User: The target is ribosome recycling factor from Vibrio: MLSVQLNSFVHRVADKQHVLSLVQACGVSLKRIRRSRHWLLSGEEQNLRQLHQQLSADYYWIQLAIEKQLPAPKATPAEVIAQHPGISALALVDMCGCSLSEARQAIDLAEGFE

The starting minibinder is: GGEEEEEEEEEEAGMSEEERREMRAMRRLFAEYSSRRGIEELAAMSEGEREAFFRRQARRNPPRVMKIFKEDAMENVENYLAQQRRRAAAQ

Structure prediction before any mutation:
């Protein structure tokens, strides 16, 4: 569960119902902060990534706000394997953003097999 | 007593003429400068150029509008530059 504050949402978005509908369709929550001009976007990482991809260029400032919260530190495959012995190549691709070929090489190297 | 009416959202929708003018001014500024093109334009300016730009906008907009616009526009610029740095580091 991640939270993204959307500063001055009241002033930046003329058609808030359109944005509310889009956010809800992605499984993300958007709520006003206690009578503030700021609003809070909350959701799981995958749902926020979906919202990010569906926002039009008119909402680029929202995409930037989401990106600020989304980038997880990229761990090397070796670091992830050290923390998760026996991890599959597919899971390693998901966690590190490497190619499947890179993940298989890292697992083979960590196991001492060539 | 837990029966109170919070009609303030509707009362805010019934804004005065001055408040409506301020909302329109904010919407116009943000429509131009919260898009990708507008953010990239501001980010390409030097600090001095941005100060001159905000000073020019302040001649045509109330101080309340300019305070909010300047804060949010600079946040967009900072977020954009951070995105560019992150993408460059990932090469």
């Amino acid at each position: 569960m991640l939270s993204v504050q959307l500063n001055s949402f009241v002033h930046r978005v003329a058609d808030k119902q359109h944005v509310l509908s889009l956010v809800q369709a992605c499984g993300v929550s958007l709520k006003r902060i206690r009578r503030s001009r700021h609003w809070l976007l909350s959701g799981e990482e995958q749902n926020l990534r979906q919202l990010h991809q569906q926002l039009s260029a008119d909402y680029y400032w929202i995409q930037l706000a989401i990106e600020k919260q989304l980038p997880a530190p990229k761990a090397t495959p070796a670091e992830v394997i050290a923390q998760h012995p026996g991890i599959s190549a597919l899971a390693l691709v998901d966690m590190c953003g490497c190619s499947l070929s890179e993940a298989r090489q890292a697992i083979d190297l960590a196991e001492g097999f060539e | 007593g837990g029966e109170e009416e919070e009609e303030e959202e509707e009362e805010e929708a019934g804004m005065s003429e001055e408040e409506r003018r301020e909302m329109r001014a904010m919407r116009r500024l943000f429509a131009e400068y919260s898009s990708r093109r507008g953010i990239e334009e501001l980010a390409a300016m030097s600090e001095g150029e941005r100060e001159a730009f905000f000073r020019r906008q302040a001649r045509r907009n109330p101080p309340r509008v300019m305070k909010i616009f300047k804060e949010d526009a600079m946040e967009n610029v900072e977020n954009y530059l951070a995105q560019q740095r992150r993408r460059a580091a990932a090469q």

Reply: All structures and binding effects discussed here are predicted by computation rather than measured in a laboratory.

User: In the first round, what happens with binder mutations Glu12 to Gln and Arg86 to Asp?

Reply: The pair is disfavored by the calculation. Position 12, in helix 1, has no lasting target contact either way. Arg86, in helix 5, grazes the target's Glu67, whereas Asp does not, possibly because the two acids repel.

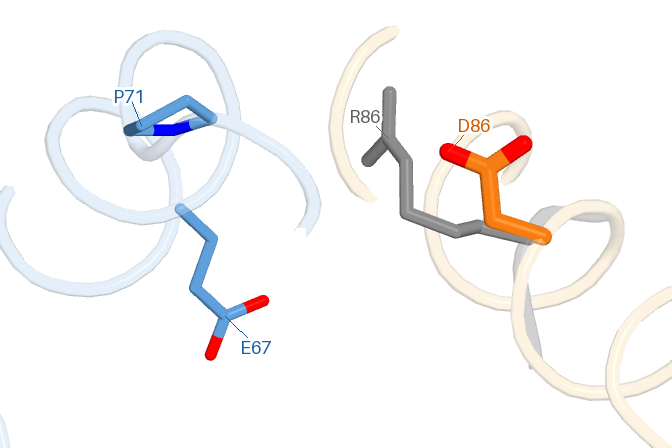
Arg86 to Asp near target Glu67 and Pro71, with the old side chain gray, the new one orange and target residues blue. Dashes in these pictures mark polar contacts in a single prediction; the description keeps to bonds found in a majority of the models.

User: What about Glu12 to Trp, Ile39 to Met and Asn76 to Trp?

Reply: The calculation strongly disfavors them. Trp12 stays off the target, and Met39 in helix 3 keeps isoleucine's contacts with target Tyr60, Trp61 and Leu64. In helix 5, Trp76 rests against target Arg12 instead of hydrogen bonding to it, and the binder's Asp72 loses its backbone bond to that arginine. Crowding of this polar site is a plausible cause.

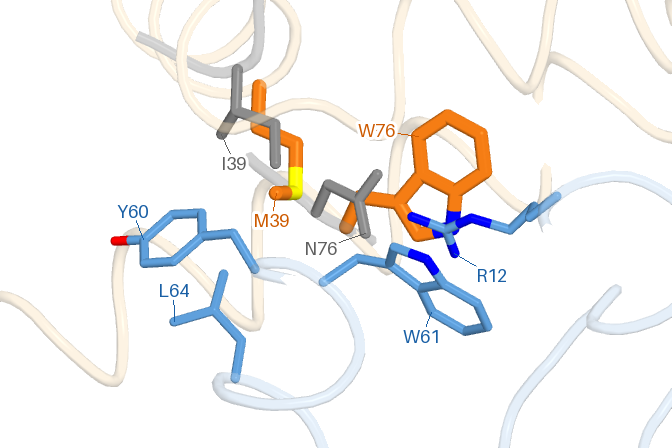
Ile39 to Met and Asn76 to Trp, with target Arg12, Tyr60, Trp61 and Leu64.

User: And Ser34 to Phe with Ile39 to Val?

Reply: These are also heavily disfavored. Phe34, in helix 2, still touches target Trp61, adds a backbone hydrogen bond to it and reaches target Arg12. The shorter Val39, however, keeps only Tyr60 of the target's hydrophobic patch, giving up Trp61 and Leu64. Either that loss or the bulk at 34 could be responsible.

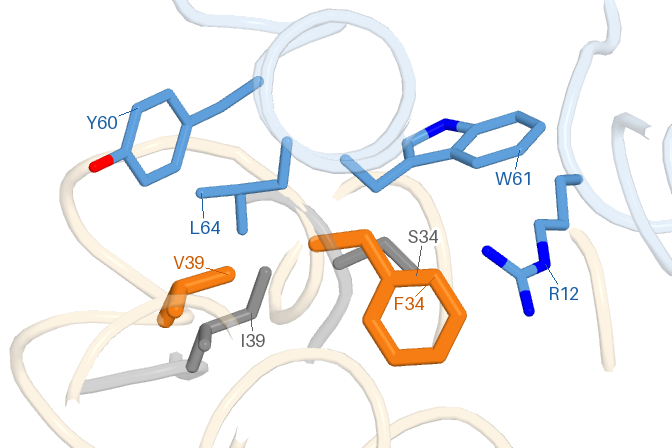
Ser34 to Phe and Ile39 to Val beside target Arg12, Tyr60, Trp61 and Leu64.

User: How do Glu71 to Pro and Glu75 to Lys fare?

Reply: They are disfavored by a wide margin. Glu75 hydrogen bonds to target Asn7 and forms a salt bridge with target Arg12. Lysine loses both and brings a positive charge near the target's Lys68. Pro71 gives up a faint contact with target Arg37 and, lacking a backbone amide hydrogen, may disrupt helix 5.

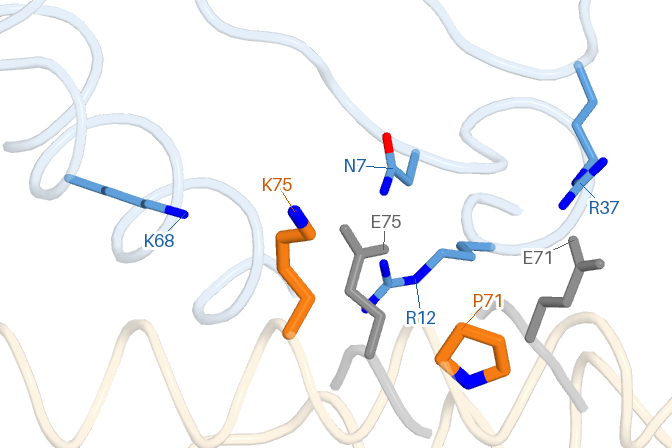
Glu75 to Lys and Glu71 to Pro, with target Asn7, Arg12, Arg37 and Lys68.

User: What comes of Glu8 to Trp and Arg27 to Lys?

Reply: The calculation has no real preference, so the starting sequence remains the working design. Unlike Glu8, Trp8 lies against target Phe9, Lys16, Leu20 and Trp39, and its helix 1 neighbors also engage. In helix 2, Lys27 loses arginine's hydrogen bond to the target's Val10 backbone and most of its contact with His11. Gain and loss may cancel.

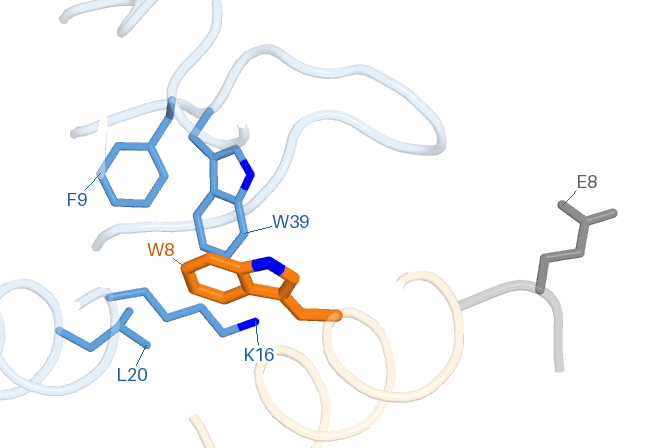
Glu8 to Trp among target Phe9, Lys16, Leu20 and Trp39, with the old binder laid onto the new pose.

User: What about Ser35 to Phe and Arg86 to Val?

Reply: This round is disfavored. Ser35, in a loop, only brushes target Ala57 and Tyr60. Phenylalanine settles against target Asp58, probably a poor partner for a nonpolar ring. Val86 also drops the light contact with target Glu67.

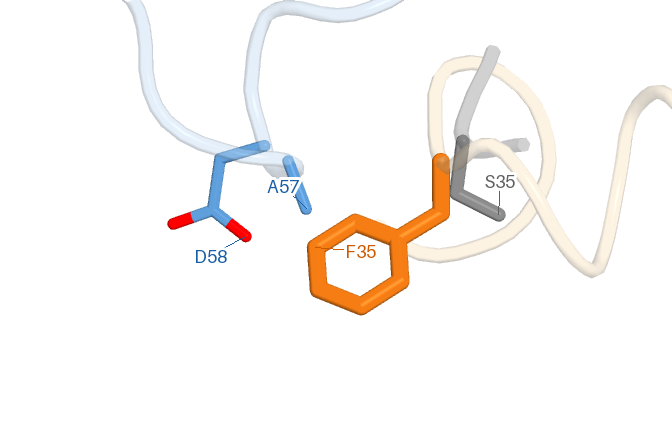
Ser35 to Phe beside target Ala57 and Asp58.

User: And Ile39 to Leu, Glu75 to Asp and Gln83 to Phe?

Reply: The calculation disfavors the set. Leu39, like valine, touches only target Tyr60, suggesting that shape matters as well as hydrophobicity. Asp75 seems too short to keep glutamate's bonds to target Asn7 and Arg12. Phe83, in helix 5, still meets target Leu64 and Glu67 but cannot make glutamine's hydrogen bonds to Tyr60 and Glu67.

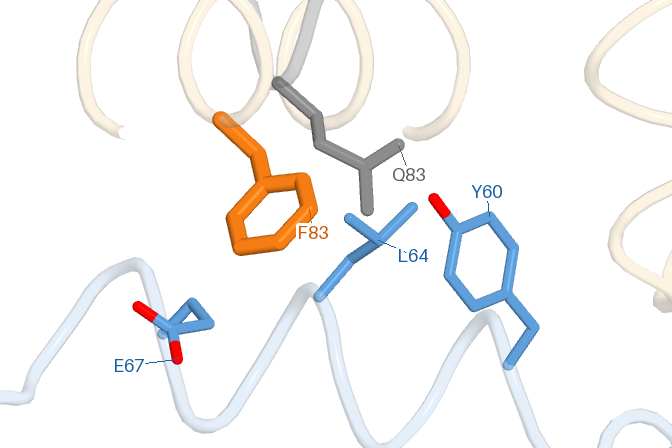
Gln83 to Phe, with target Tyr60, Leu64 and Glu67.

User: How about Glu12 to Phe with Glu75 to Ala?

Reply: That pair is disfavored too. Position 12 again finds no stable partner, while Ala75 loses the hydrogen bond to target Asn7 and the salt bridge to target Arg12. Together with the Lys and Asp variants, this suggests that 75 suits a long acidic side chain, though none is tested alone.

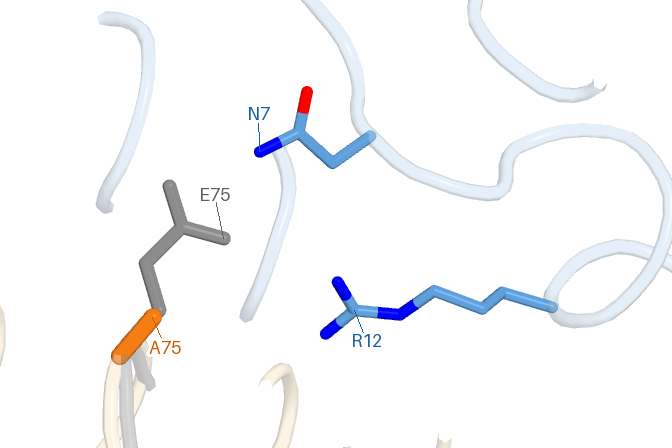
Glu75 to Ala near target Asn7 and Arg12.

User: What do Glu18 to Gln and Asn76 to Asp do?

Reply: They are favored by the calculation, and both enter the working design. Position 18, in helix 2, remains out of contact. Asp76 turns a hydrogen bond with target Arg12 into a salt bridge without adding bulk, which may explain the gain. The binder's Asp72 lets go of Arg12, but its Ser34 now hydrogen bonds to that arginine and the target's Trp61 backbone, and its Glu75 pairs with target Lys68.

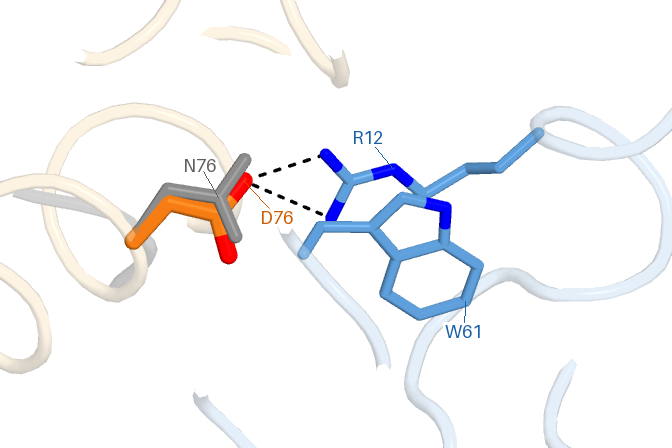
Asn76 to Asp, with target Arg12 and Trp61.

User: What about Glu4 to Gly and Asn79 to Ala?

Reply: The calculation favors these, and both are carried forward. Ala79, in helix 5, keeps the contact with target Leu64 and adds Lys68, whose hydrocarbon stem may suit a methyl group. Position 4 only skims the target before and after, yet helix 1 engages: binder Glu5, Glu7 and Glu8 meet target Leu20, Arg32 and Val10, respectively. Removing the side chain at 4 may make room for this.

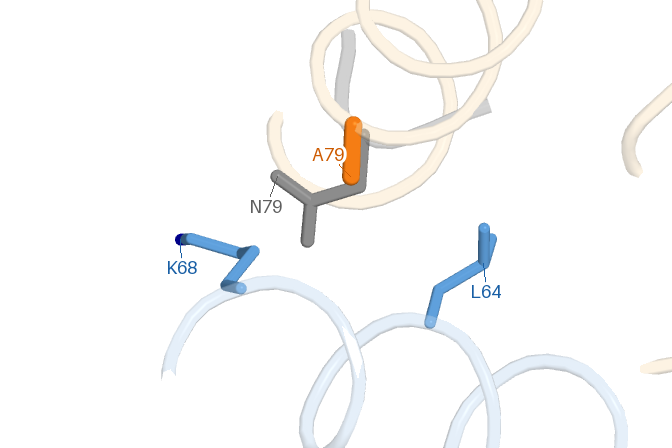
Asn79 to Ala beside target Leu64 and Lys68.

User: And Glu5 to Asp, Asp76 to Glu and Ala79 to Ser?

Reply: They are strongly disfavored against the new working design. Glu5 touches target Lys16 and Leu20 and hydrogen bonds to Gln17. The shorter Asp5 does none of this, and binder Glu7 and Glu8 lose bonds too. Ser79 slips off target Leu64, while Glu76 preserves the salt bridge to target Arg12, so 5 and 79 are the likelier causes.

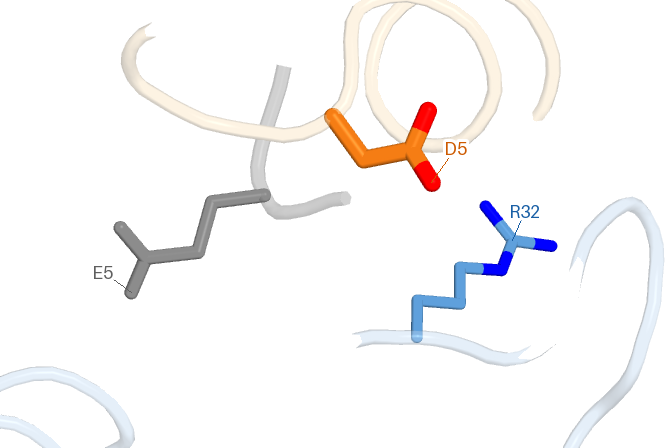
Glu5 to Asp, with target Arg32 and the old binder laid onto the new pose.

User: How do Arg27 to Asn and Ile68 to Leu compare?

Reply: They come out disfavored, which the local contacts do not explain. Asn27 removes a positive charge near target Lys16 and hydrogen bonds to target His11, while Leu68 in helix 5 stays against target Arg37. The cost may lie in helix 1, where Glu5 leaves target Leu20 and Glu7 leaves target Arg32.

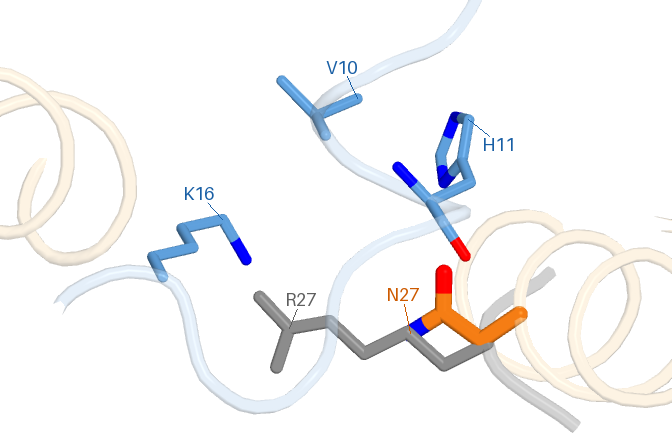
Arg27 to Asn near target Val10, His11 and Lys16.

User: What happens with Glu7 to Val, Ser34 to Asp and Ala79 to Glu?

Reply: The calculation disfavors the combination. Asp34 gains a salt bridge with target Arg12, and Glu79 retains alanine's partners. Val7, though, forfeits the salt bridges to target Arg32 and Arg35, and neighboring helix 1 contacts loosen. Losing the acid at that basic patch probably outweighs any gain.

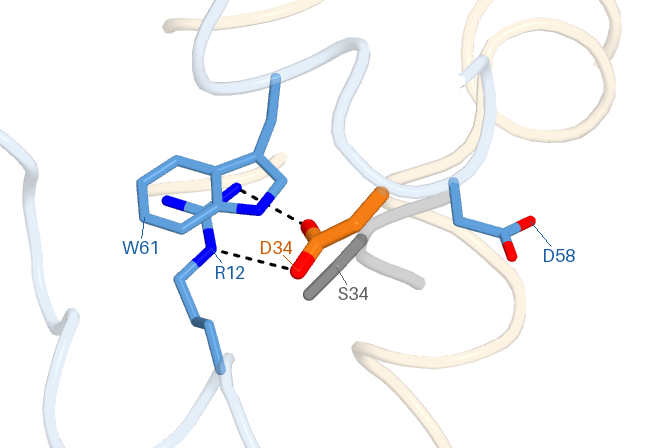
Ser34 to Asp, with target Arg12, Asp58 and Trp61.

User: And Glu7 to Gln with Arg27 to Lys?

Reply: This is disfavored as well. Gln7 still lies against target Arg32 but, being neutral, forms no salt bridges, and binder Glu5 and Glu8 shed contacts. Lys27 rests on target His11 where arginine sits near target Lys16. Since glutamine is about glutamate's size, charge appears to matter at 7.

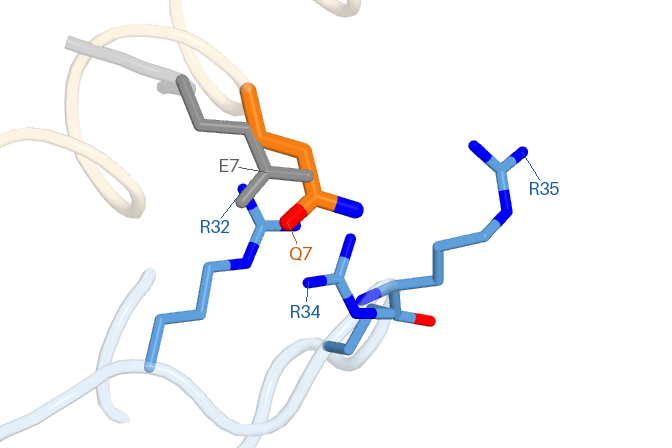
Glu7 to Gln beside target Arg32, Arg34 and Arg35.

User: What about Arg27 to Asn with Gln83 to Met?

Reply: The pair is neither favored nor disfavored, and is not kept. Asn27 again hydrogen bonds to target His11. Met83 exchanges hydrogen bonds to target Tyr60 and Glu67 for packing against Leu64 and Glu67, perhaps an even trade.

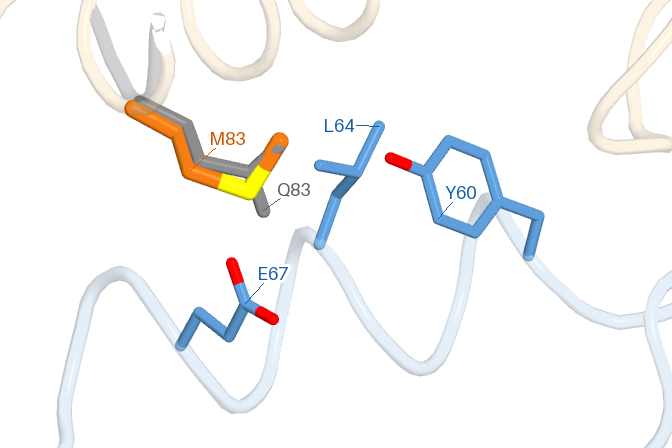
Gln83 to Met, with target Tyr60, Leu64 and Glu67.

User: How do Glu5 to Asp, Met26 to Leu and Gln83 to Tyr fare?

Reply: They are disfavored by the calculation. Asp5 forms a salt bridge with target Lys16 but no longer reaches Gln17 or Leu20, and binder Glu7 loses its bridge to target Arg32. Leu26, in helix 2, stays on target His11. Tyr83 touches target Glu67 without glutamine's hydrogen bonds. The changes at 5 and 83 could both contribute.

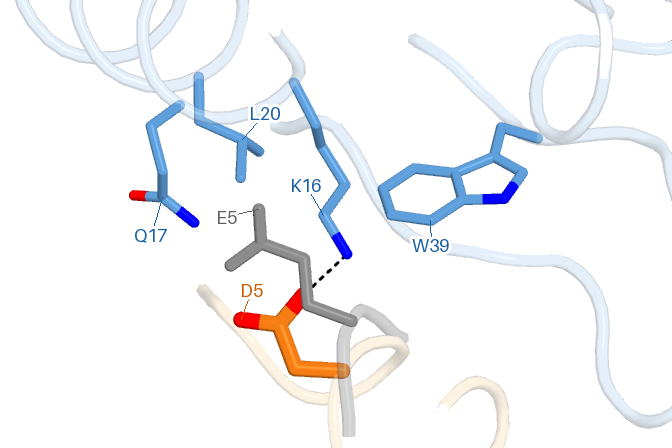
Glu5 to Asp near target Lys16, Gln17, Leu20 and Trp39.

User: What comes of Phe30 to Gln, Ala31 to Gln and Tyr80 to Ala?

Reply: The calculation favors them, and all three join the working design. In helix 2, Gln31 reaches where alanine cannot, hydrogen bonding to the target's His11 backbone and touching its Arg12 and Ala14. Gln30 keeps target Arg12 but leaves Ser8 and His11. In helix 5, Ala80 largely withdraws from target Tyr60 and Leu64, while Arg86 gains a salt bridge to target Glu67. The new polar bonds may outweigh the lost aromatic packing, though no mutation can be credited alone.

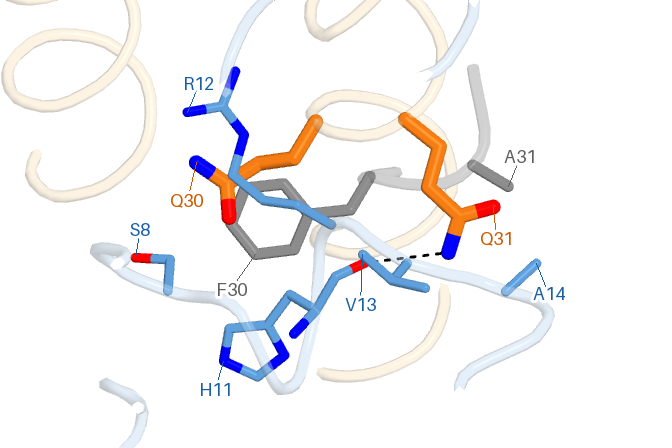
Phe30 to Gln and Ala31 to Gln, with target Ser8, His11, Arg12, Val13 and Ala14.

User: And Gly1 to Pro with Gly4 to Pro?

Reply: That pair is disfavored. Pro1, at the chain's tip, loses a glancing contact with target Leu20. Pro4 leans on target Trp39, but binder Glu8 loses its hydrogen bond to that residue and its packing against target Val10 and Lys16. Rigid prolines may shift the start of helix 1.

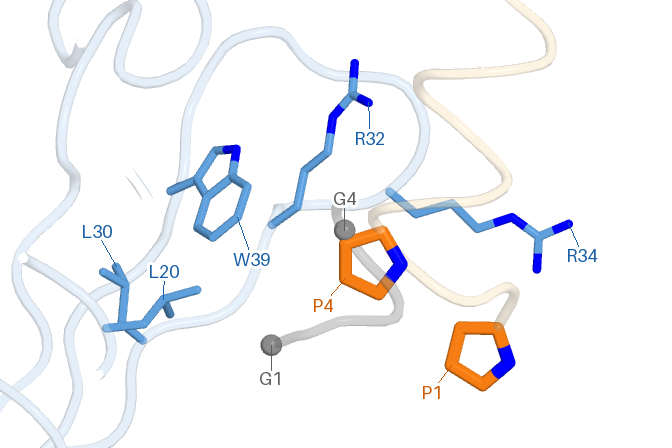
Gly4 to Pro and Gly1 to Pro, with target Leu20, Leu30, Arg32, Arg34 and Trp39.

User: Which design is best overall?

Reply: The calculation strongly favors the working design over the start, and its interface is predicted with confidence. It carries Glu4 to Gly, Glu18 to Gln, Phe30 to Gln, Ala31 to Gln, Asn76 to Asp, Asn79 to Ala and Tyr80 to Ala.

Its sequence is: GGEGEEEEEEEEAGMSEQERREMRAMRRLQQEYSSRRGIEELAAMSEGEREAFFRRQARRNPPRVMKIFKEDAMEDVEAALAQQRRRAAAQ

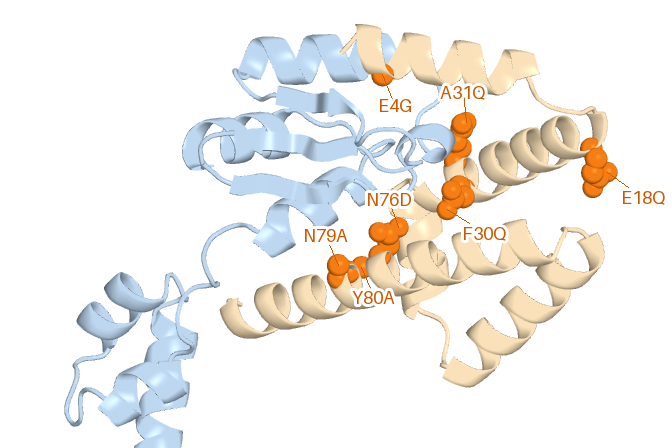
The final complex, with the target pale blue, the binder pale orange and side chains that differ from the start as orange spheres.

User: What does this target want from a binder?

Reply: Mutations come in groups here, so each preference is an inference. Around the target's His11 and Arg12, the predictions favor polar binder residues: Asp at 76, Ser at 34 and Gln at 30 and 31. Against its hydrophobic Tyr60, Trp61 and Leu64, they favor Ile at 39, with a small Ala at 79 alongside.

They also favor long acids: Glu75 toward target Asn7 and Lys68, Glu7 toward target Arg32, and Glu5 toward target Gln17 and Leu20. Near target Glu67, they favor Arg at 86 and a flexible Gln or Met at 83.

The calculation disfavors designs that shorten, neutralize or reverse those acids, put Val or Leu at 39, place aromatic rings at 34, 35, 76 or 83, or introduce proline into helix 1 or 5.